Mutations in a minibinder against a 2Fe-2S ferredoxin

The target was a 2Fe-2S ferredoxin from Cyanophyceae.

Target sequence: MPTQPPRCVLICQHQSCQLQGSSKVLEAFQNLNIEGVTLEASGCLGQCNTGPTVRVIPDEIWYYRVKPEDVPLIVEQHLKQGEPVQDRLNPRIHPRYEYY

Starting binder sequence: SLKELKKRLFRRFNATQNVIDKYVLKNGQMPPELKKDLEDIYDAFIKLVPEPDEDIEENNRKFVDKLTEKQVKKYEKILKRIYRVLQ

The two are predicted to dock like this:
């Protein structure tokens, strides 16, 4: 039976993201026990002018302006059910032009 | 003129952000040697545009518009360095 690689959630802890509250975002993920998911503090992901930044690999989904209250939705909808939270996607990385 | 300096900085900021995006998507994160440069410009951005909205280009314009001439010259040097390191 094939083994899937673990999904990794990177939470930017660069100073500029921390000024925007990314340590609380990291804590919110850590307080949830998420099977098959590794949580990592990352260095600068180049998006800290619109932080806090969260990157999910291997999915390559980037969230921006993430607040601790966004974390339960990301966990339940994206990490458990596979559906990225569309209105939190970073619009520079994920342009919003679906359906036309 | 200051207006022309700001126009040039705005274009450089946008160009450098594109290179940053490509670099991080390929390499995972920004190089550690750029840590201070990124802090300097991002901390200034957060101070001057504290509630950025979804229109990224407008946020960048607001940032540049609020800069003094001294800051424009400073951030042009920082952006040139970032661009060069990431090539």
């Amino acid at each position: 039976m094939p083994t899937q690689p673990p999904r990794c959630v990177l939470i930017c802890q660069h100073q500029s993201c921390q000024l925007q509250g990314s340590s609380k975002v990291l804590e919110a993920f850590q307080n949830l026990n998420i099977e098959g998911v590794t949580l990592e503090a990352s260095g600068c992901l180049g998006q800290c002018n619109t932080g806090p930044t969260v990157r999910v690999i291997p999915d390559e989904i980037w969230y921006y302006r993430v607040k601790p209250e966004d974390v339960p939705l990301i966990v339940e909808q994206h990490l458990k059910q596979g559906e990225p939270v569309q209105d939190r996607l970073n619009p520079r990385i994920h342009p919003r032009y679906e359906y036309y | 003129s200051l207006k022309e300096l700001k126009k040039r900085l705005f274009r450089r900021f946008n160009a450098t952000q594109n290179v940053i995006d490509k670099y991080v998507l390929k390499n995972g994160q920004m190089p550690p040697e750029l840590k201070k440069d990124l802090e300097d410009i991002y901390d200034a951005f957060i101070k001057l545009v504290p509630e950025p909205d979804e229109d990224i280009e407008e946020n960048n314009r607001k940032f540049v518009d609020k800069l003094t001439e001294k800051q424009v010259k400073k951030y042009e040097k920082i952006l040139k360095r970032i661009y060069r390191v990431l090539q």

Every structure and binding outcome here is a prediction from a modelled interface, not a measurement.

Variant E39S was predicted to be strongly affinity-enhancing. The glutamate, on the binder's second helix, had rested against target H14 and Q15 without hydrogen bonding to either, whereas serine made a hydrogen bond to H14. A short hydroxyl side chain probably suited this spot better than a long, charged one with no bonding partner. E39S became the current lead.

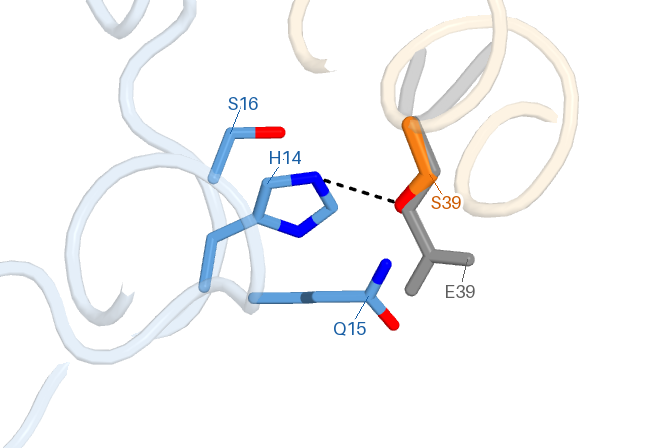
E39S beside target H14, Q15 and S16, with the old side chain gray, the new one orange and target residues blue. Here and below, any dashes link polar atoms that lie close in one sampled model; some don't hold up in repeat predictions, and the text doesn't count them.

According to the prediction, Q17Y made the binder much worse at holding the target. In the current lead, this first-helix glutamine hydrogen bonded to the backbone of target G46 and lay against R92. The variant had no reliable pose, so I could only infer that a rigid ring was a poor substitute for a slim, flexible amide. Q17 stayed.

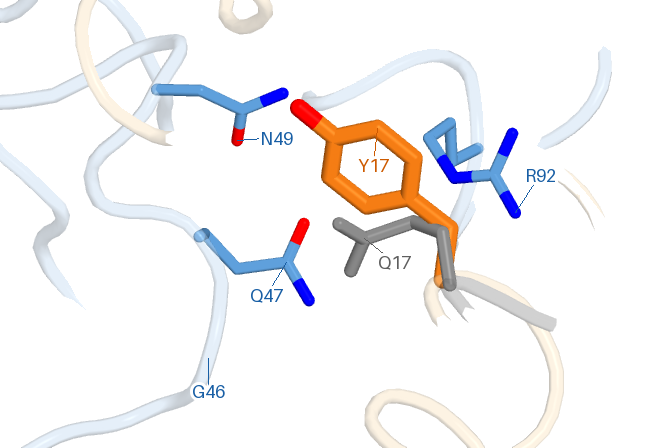
Q17Y laid onto the earlier pose, near target G46, Q47, N49 and R92.

The bottom line on V24R+I46Q was far poorer predicted binding. Binder V24, on the first helix, had sat against the hydrophobic target residues L45 and W62, while I46, on the second, had met target S16 and Q20. No convincing complex emerged with both made polar. Lost nonpolar packing seemed likely, but this variant could not divide the blame, and both mutations were dropped.

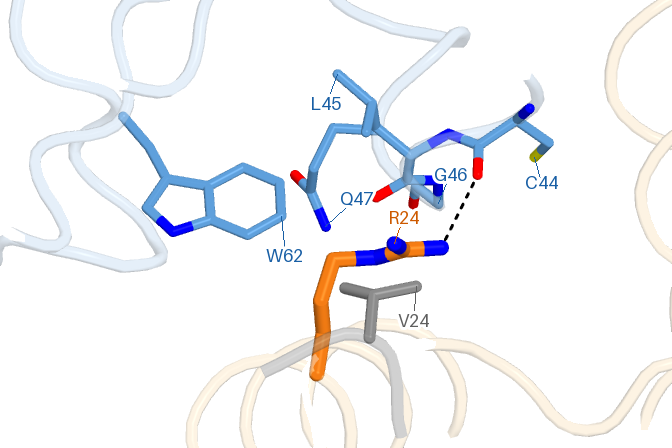
V24R with target C44, L45, G46, Q47 and W62.

Once E54D was made, the binder was expected to grip the target about as tightly as the current lead did. The loop glutamate had only grazed target Y64, R65 and P91. Aspartate hydrogen bonded to Y64 and formed salt bridges with target R65 and R88, and the backbone of binder D53 also reached R65, though binder D21 lost touch with target I93. The new polar bonds may have done little more than repay the cost of displacing water. The mutation was not kept.

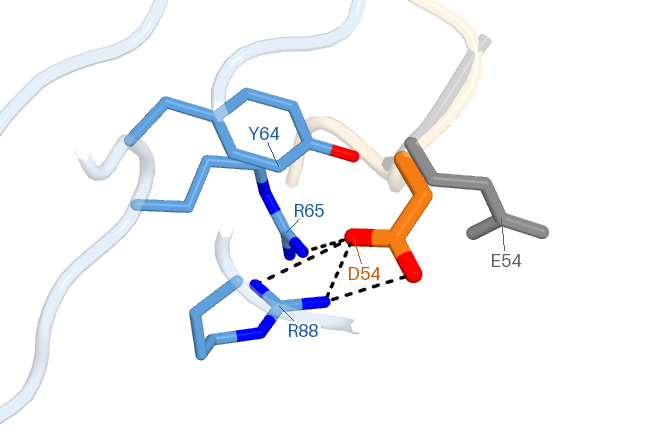
E54D with target Y64, R65 and R88.

Variant V24Q came out as sharply affinity-lowering in the prediction and was discarded. It could not be placed on the target with confidence. Valine had offered a compact nonpolar surface to target L45 and W62, and a longer side chain ending in an amide presumably matched that patch badly.

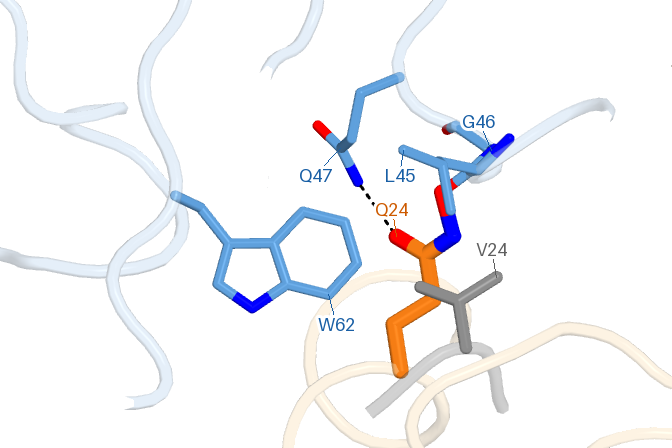
V24Q with target L45, G46, Q47 and W62.

By the prediction, L38N left the binder worse at holding the target. Asparagine still touched target C44 from the second helix, as leucine had, while the contact between binder D21 and target I93 disappeared. The cysteine probably preferred a hydrophobic neighbor, so that proximity alone was not enough. Leucine was retained.

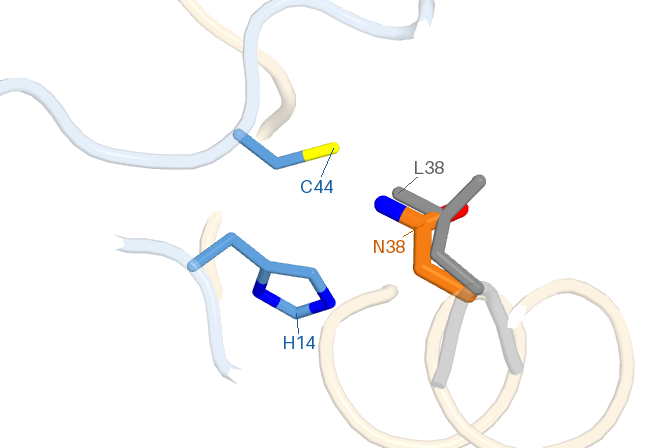
L38N with target H14 and C44.

For F45R, the computed verdict was poorer binding. Both side chains lay against target N49 from the second helix, but the variant lost the backbone hydrogen bond from binder G28 to target R55, along with the contact of binder D21 with target I93. A flexible, charged chain may have supported the interface less well than the flat ring. The current lead kept F45.

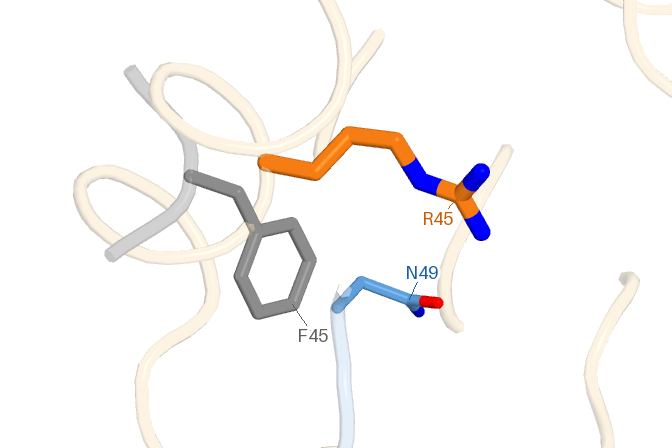
F45R beside target N49.

With M30P+P52D in its loops, the binder was predicted to grip far more loosely than the current lead. M30 had made a backbone-to-backbone hydrogen bond with target C44. Proline, which has no amide hydrogen, touched target C44 and L45 but lacked that bond. At binder position 52, aspartate exchanged a backbone hydrogen bond to target R65 for a salt bridge. Some contacts appeared elsewhere, but binder V24, L25 and Q29 lost theirs with target L45, W62 and G43, respectively. I suspected the disturbed backbone pairing, although neither mutation was tested alone. Neither was kept.

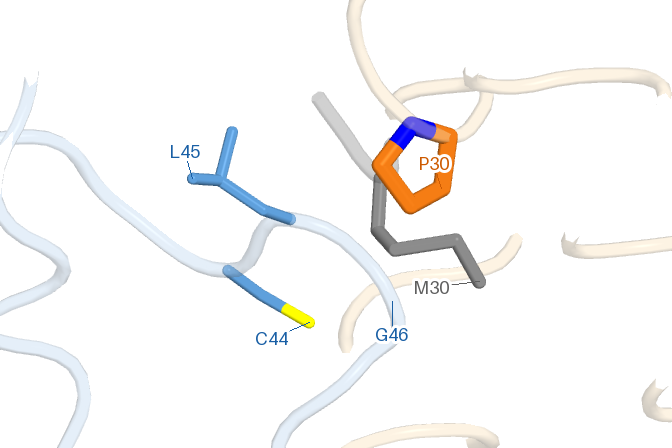
M30P with target C44, L45 and G46.

Variant K35R+D53L was computed to be affinity-lowering and was set aside. Binder position 35, on the second helix, only brushed target H14 before and after, and loop position 53 likewise stayed at the fringe of target R65. The contacts did not explain the loss.

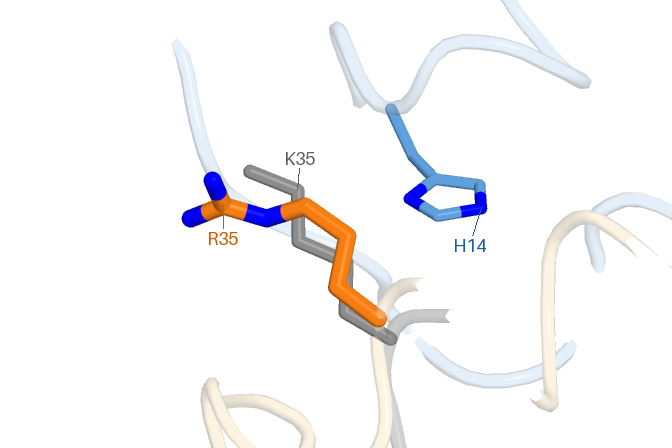
K35R beside target H14.

According to the prediction, D43N made the binder better at holding the target. On the second helix, asparagine preserved the aspartate's hydrogen bonds to target Q15 and S16 and its contact with L19. Elsewhere, binder P52 replaced I56 against target T50, and binder Q17 and S39 lost their hydrogen bonds, so the contacts gave no obvious reason for a gain. Perhaps a neutral amide was cheaper to bury among uncharged partners than a carboxylate. D43N joined E39S in the current lead.

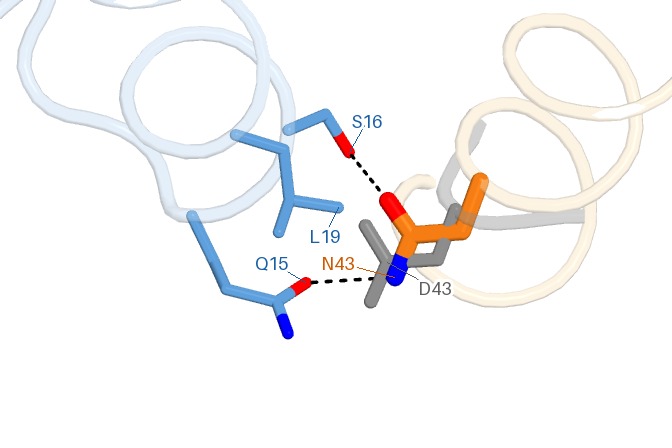
D43N with target Q15, S16 and L19.

The upshot of Q29E+N59D was improved predicted binding. In the binder's loop, E29 kept the hydrogen bond to the backbone of target G43 and also settled against that residue. On the third helix, where N59 had no steady partner, D59 formed a salt bridge with target R65. Binder Q17 regained its bond to target G46 and binder S39 bonded to target H14 and Q15, while some packing against target L19, W62 and I93 was lost. The new charge pair was an attractive explanation, but the two mutations were never separated. Both were carried into the current lead.

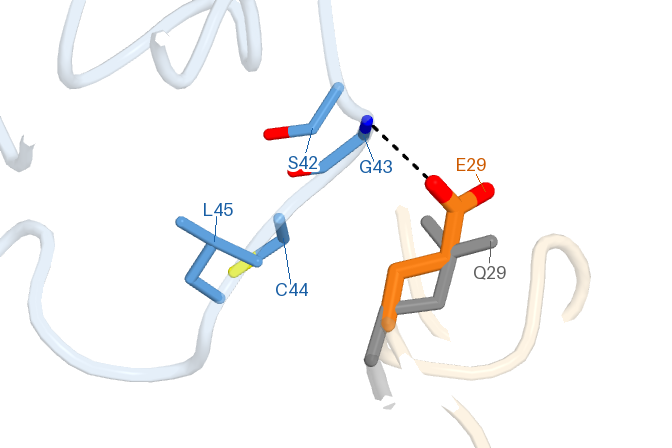
Q29E with target S42, G43, C44 and L45.

Once L38F+Y42F was made on the second helix, the binder was expected to hold on far more loosely than the current lead, and it had no dependable pose. Binder Y42 had lain across target S16, G46, C48 and N49 and hydrogen bonded to the G46 backbone. Phenylalanine removed its hydroxyl, while the other mutation put a larger ring where leucine had met target C44. Either could have hurt, and the pair was rejected.

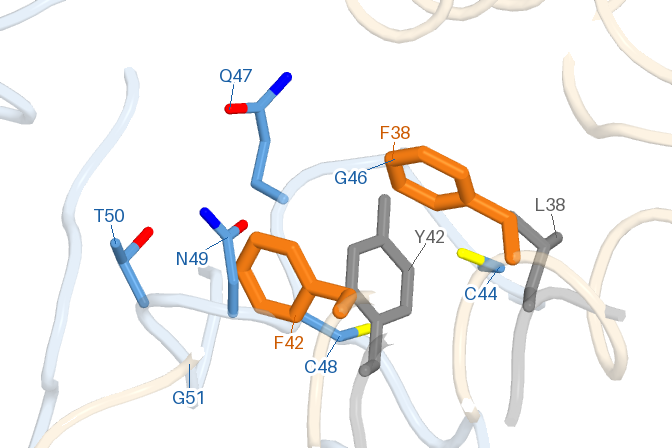
L38F+Y42F laid onto the earlier pose, near target C44, G46, C48 and N49.

Variant Q17S+I46Y was predicted to be strongly affinity-lowering. Serine at binder position 17 lost the hydrogen bond to target G46 and scarcely reached R92. Tyrosine at binder position 46 left target S16, kept Q20 and bonded to the backbones of C48, N49 and G51, but binder Y42 no longer packed against target G46. The new bonds may have come at the expense of the fit around that glycine, though the cost could not be assigned to either mutation. Neither went forward.

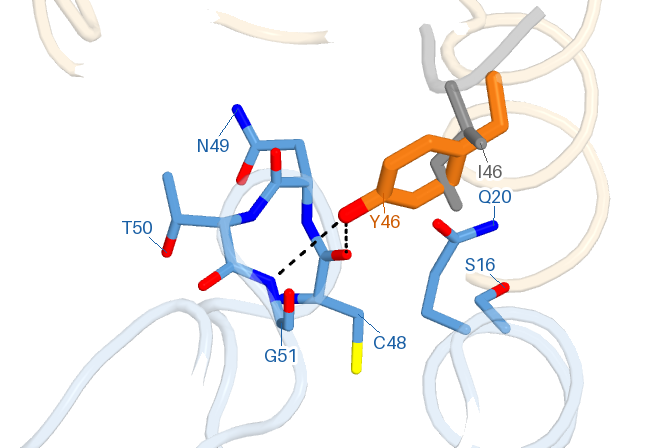
I46Y with target S16, Q20, C48, N49 and G51.

In the prediction, D21I made the binder far worse at holding the target. This first-helix aspartate had hydrogen bonded to target Q47 and formed a salt bridge with R92. Isoleucine could supply neither interaction, which plausibly explained why no well-defined complex was found. D21 remained.

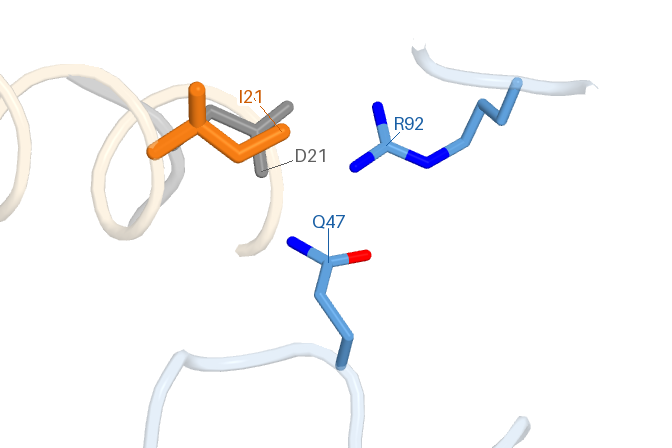
D21I laid onto the earlier pose, near target Q47 and R92.

The bottom line on L38F alone was much poorer computed binding, with no trustworthy placement on the target. The ring was therefore damaging even with binder Y42 intact, which left the effect of Y42F unknown. Together with L38N, this suggested that the space beside target C44 called for both the hydrophobicity and the shape of leucine. The current lead was unchanged.

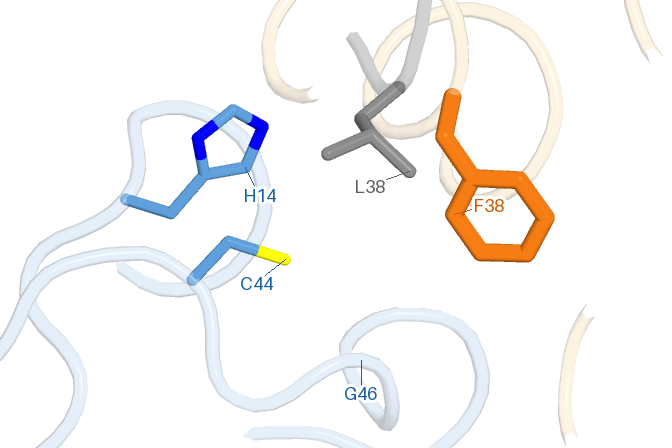
L38F laid onto the earlier pose, near target H14, C44 and G46.

With I56D, the binder's predicted grip was looser than that of the current lead. From the third helix, isoleucine had nestled against target T50, Y64 and P91. Aspartate gave those up for a salt bridge with target R92, while binder Y42 lost contact with target S16 and binder N60 lost its hydrogen bond to target N49. The charge pair apparently could not make up for the lost packing, and I56 stayed.

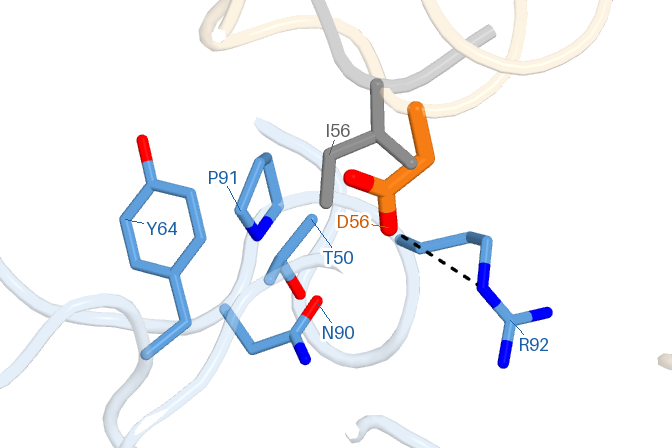
I56D with target T50, Y64, P91 and R92.

Variant D21S was modelled as severely affinity-lowering and was not adopted. The binder took up a different pose, in which serine hydrogen bonded to target D59 and H78 and touched G82 and P84. Since a small polar residue had now fared poorly here, as had a hydrophobic one, I inferred that the carboxylate's pairing with target Q47 and R92 helped fix the binder at its site.

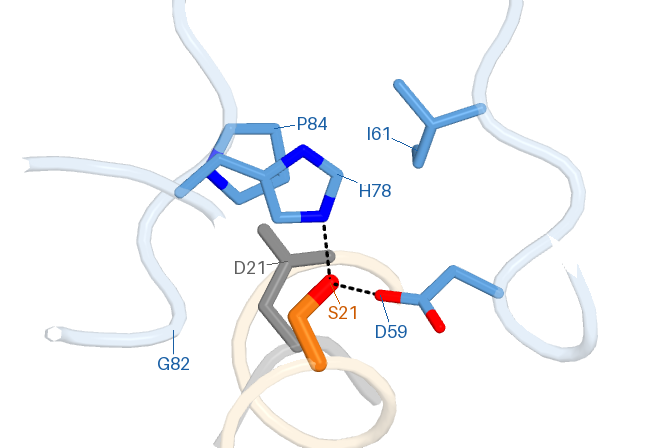
D21S with the old binder laid onto the new pose, near target D59, H78, G82 and P84.

According to the prediction, V24Q, this time made in the lead carrying D43N and Q29E+N59D, again left the binder much worse at holding the target. Here there was a pose to inspect: glutamine still touched target W62 but had left L45 and hydrogen bonded to Q47. Binder M30 and E54 gained contacts, while binder Q17, S39 and Y42 lost interactions with target G46, Q15 and S16, respectively. A hydrogen bond seemed a poor trade for nonpolar cover over target L45, in keeping with the earlier polar substitutions here. Valine was retained.

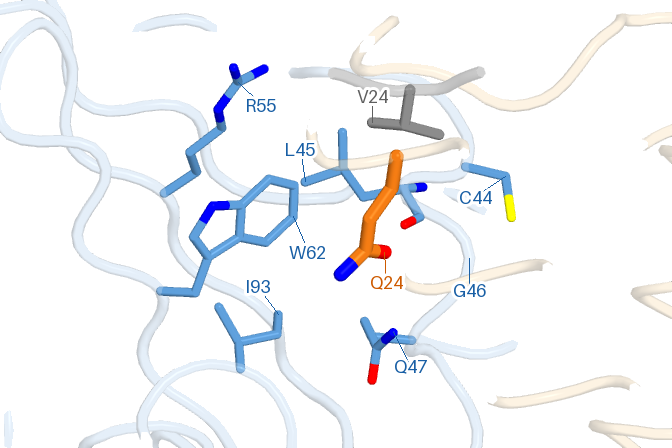
V24Q with target L45, G46, Q47 and W62.

The best design overall was Q29E+E39S+D43N+N59D, which had a confidently modelled interface and was predicted to bind far better than the starting binder.

Final binder sequence: SLKELKKRLFRRFNATQNVIDKYVLKNGEMPPELKKDLSDIYNAFIKLVPEPDEDIEEDNRKFVDKLTEKQVKKYEKILKRIYRVLQ

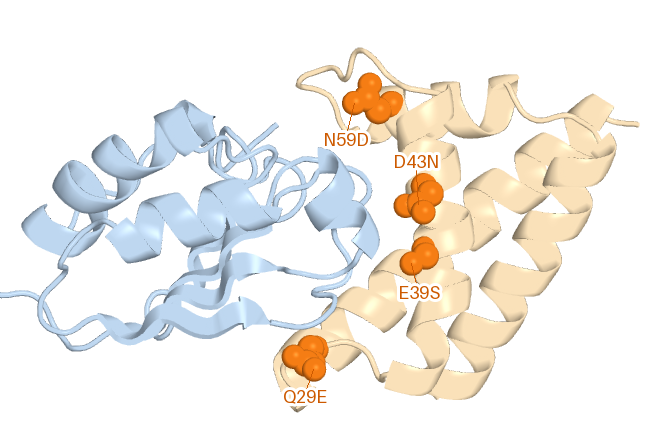
The whole final complex, with the target pale blue, the binder pale orange and the side chains of Q29E+E39S+D43N+N59D as orange spheres.

Taken together, the predictions favored a binder fitted closely around the target loop from G43 to T50. On the binder's first helix, that meant a carboxylate at 21 for target Q47 and R92, a compact hydrophobe at 24 for target L45 and W62, and glutamine at 17 reaching the target G46 backbone. Further along, they favored leucine at 38 against target C44, phenylalanine at 45 against target N49, and isoleucine at 56 against target T50, Y64 and P91. The best design also kept Y42, I46 and the backbone bond from M30, although those positions were only changed alongside others.

Facing target H14, Q15 and S16, the predictions favored small, neutral hydrogen-bonding side chains, serine at 39 and asparagine at 43. They also favored acidic residues at 29 and 59 as a pair, the latter meeting target R65. They argued against polar or charged replacements at the binder's packing positions, against aromatic rings at 17 and 38, and against losing the acid at 21. Extra hydrogen bonds and salt bridges did not by themselves assure better predicted binding, least of all when they displaced a good nonpolar fit.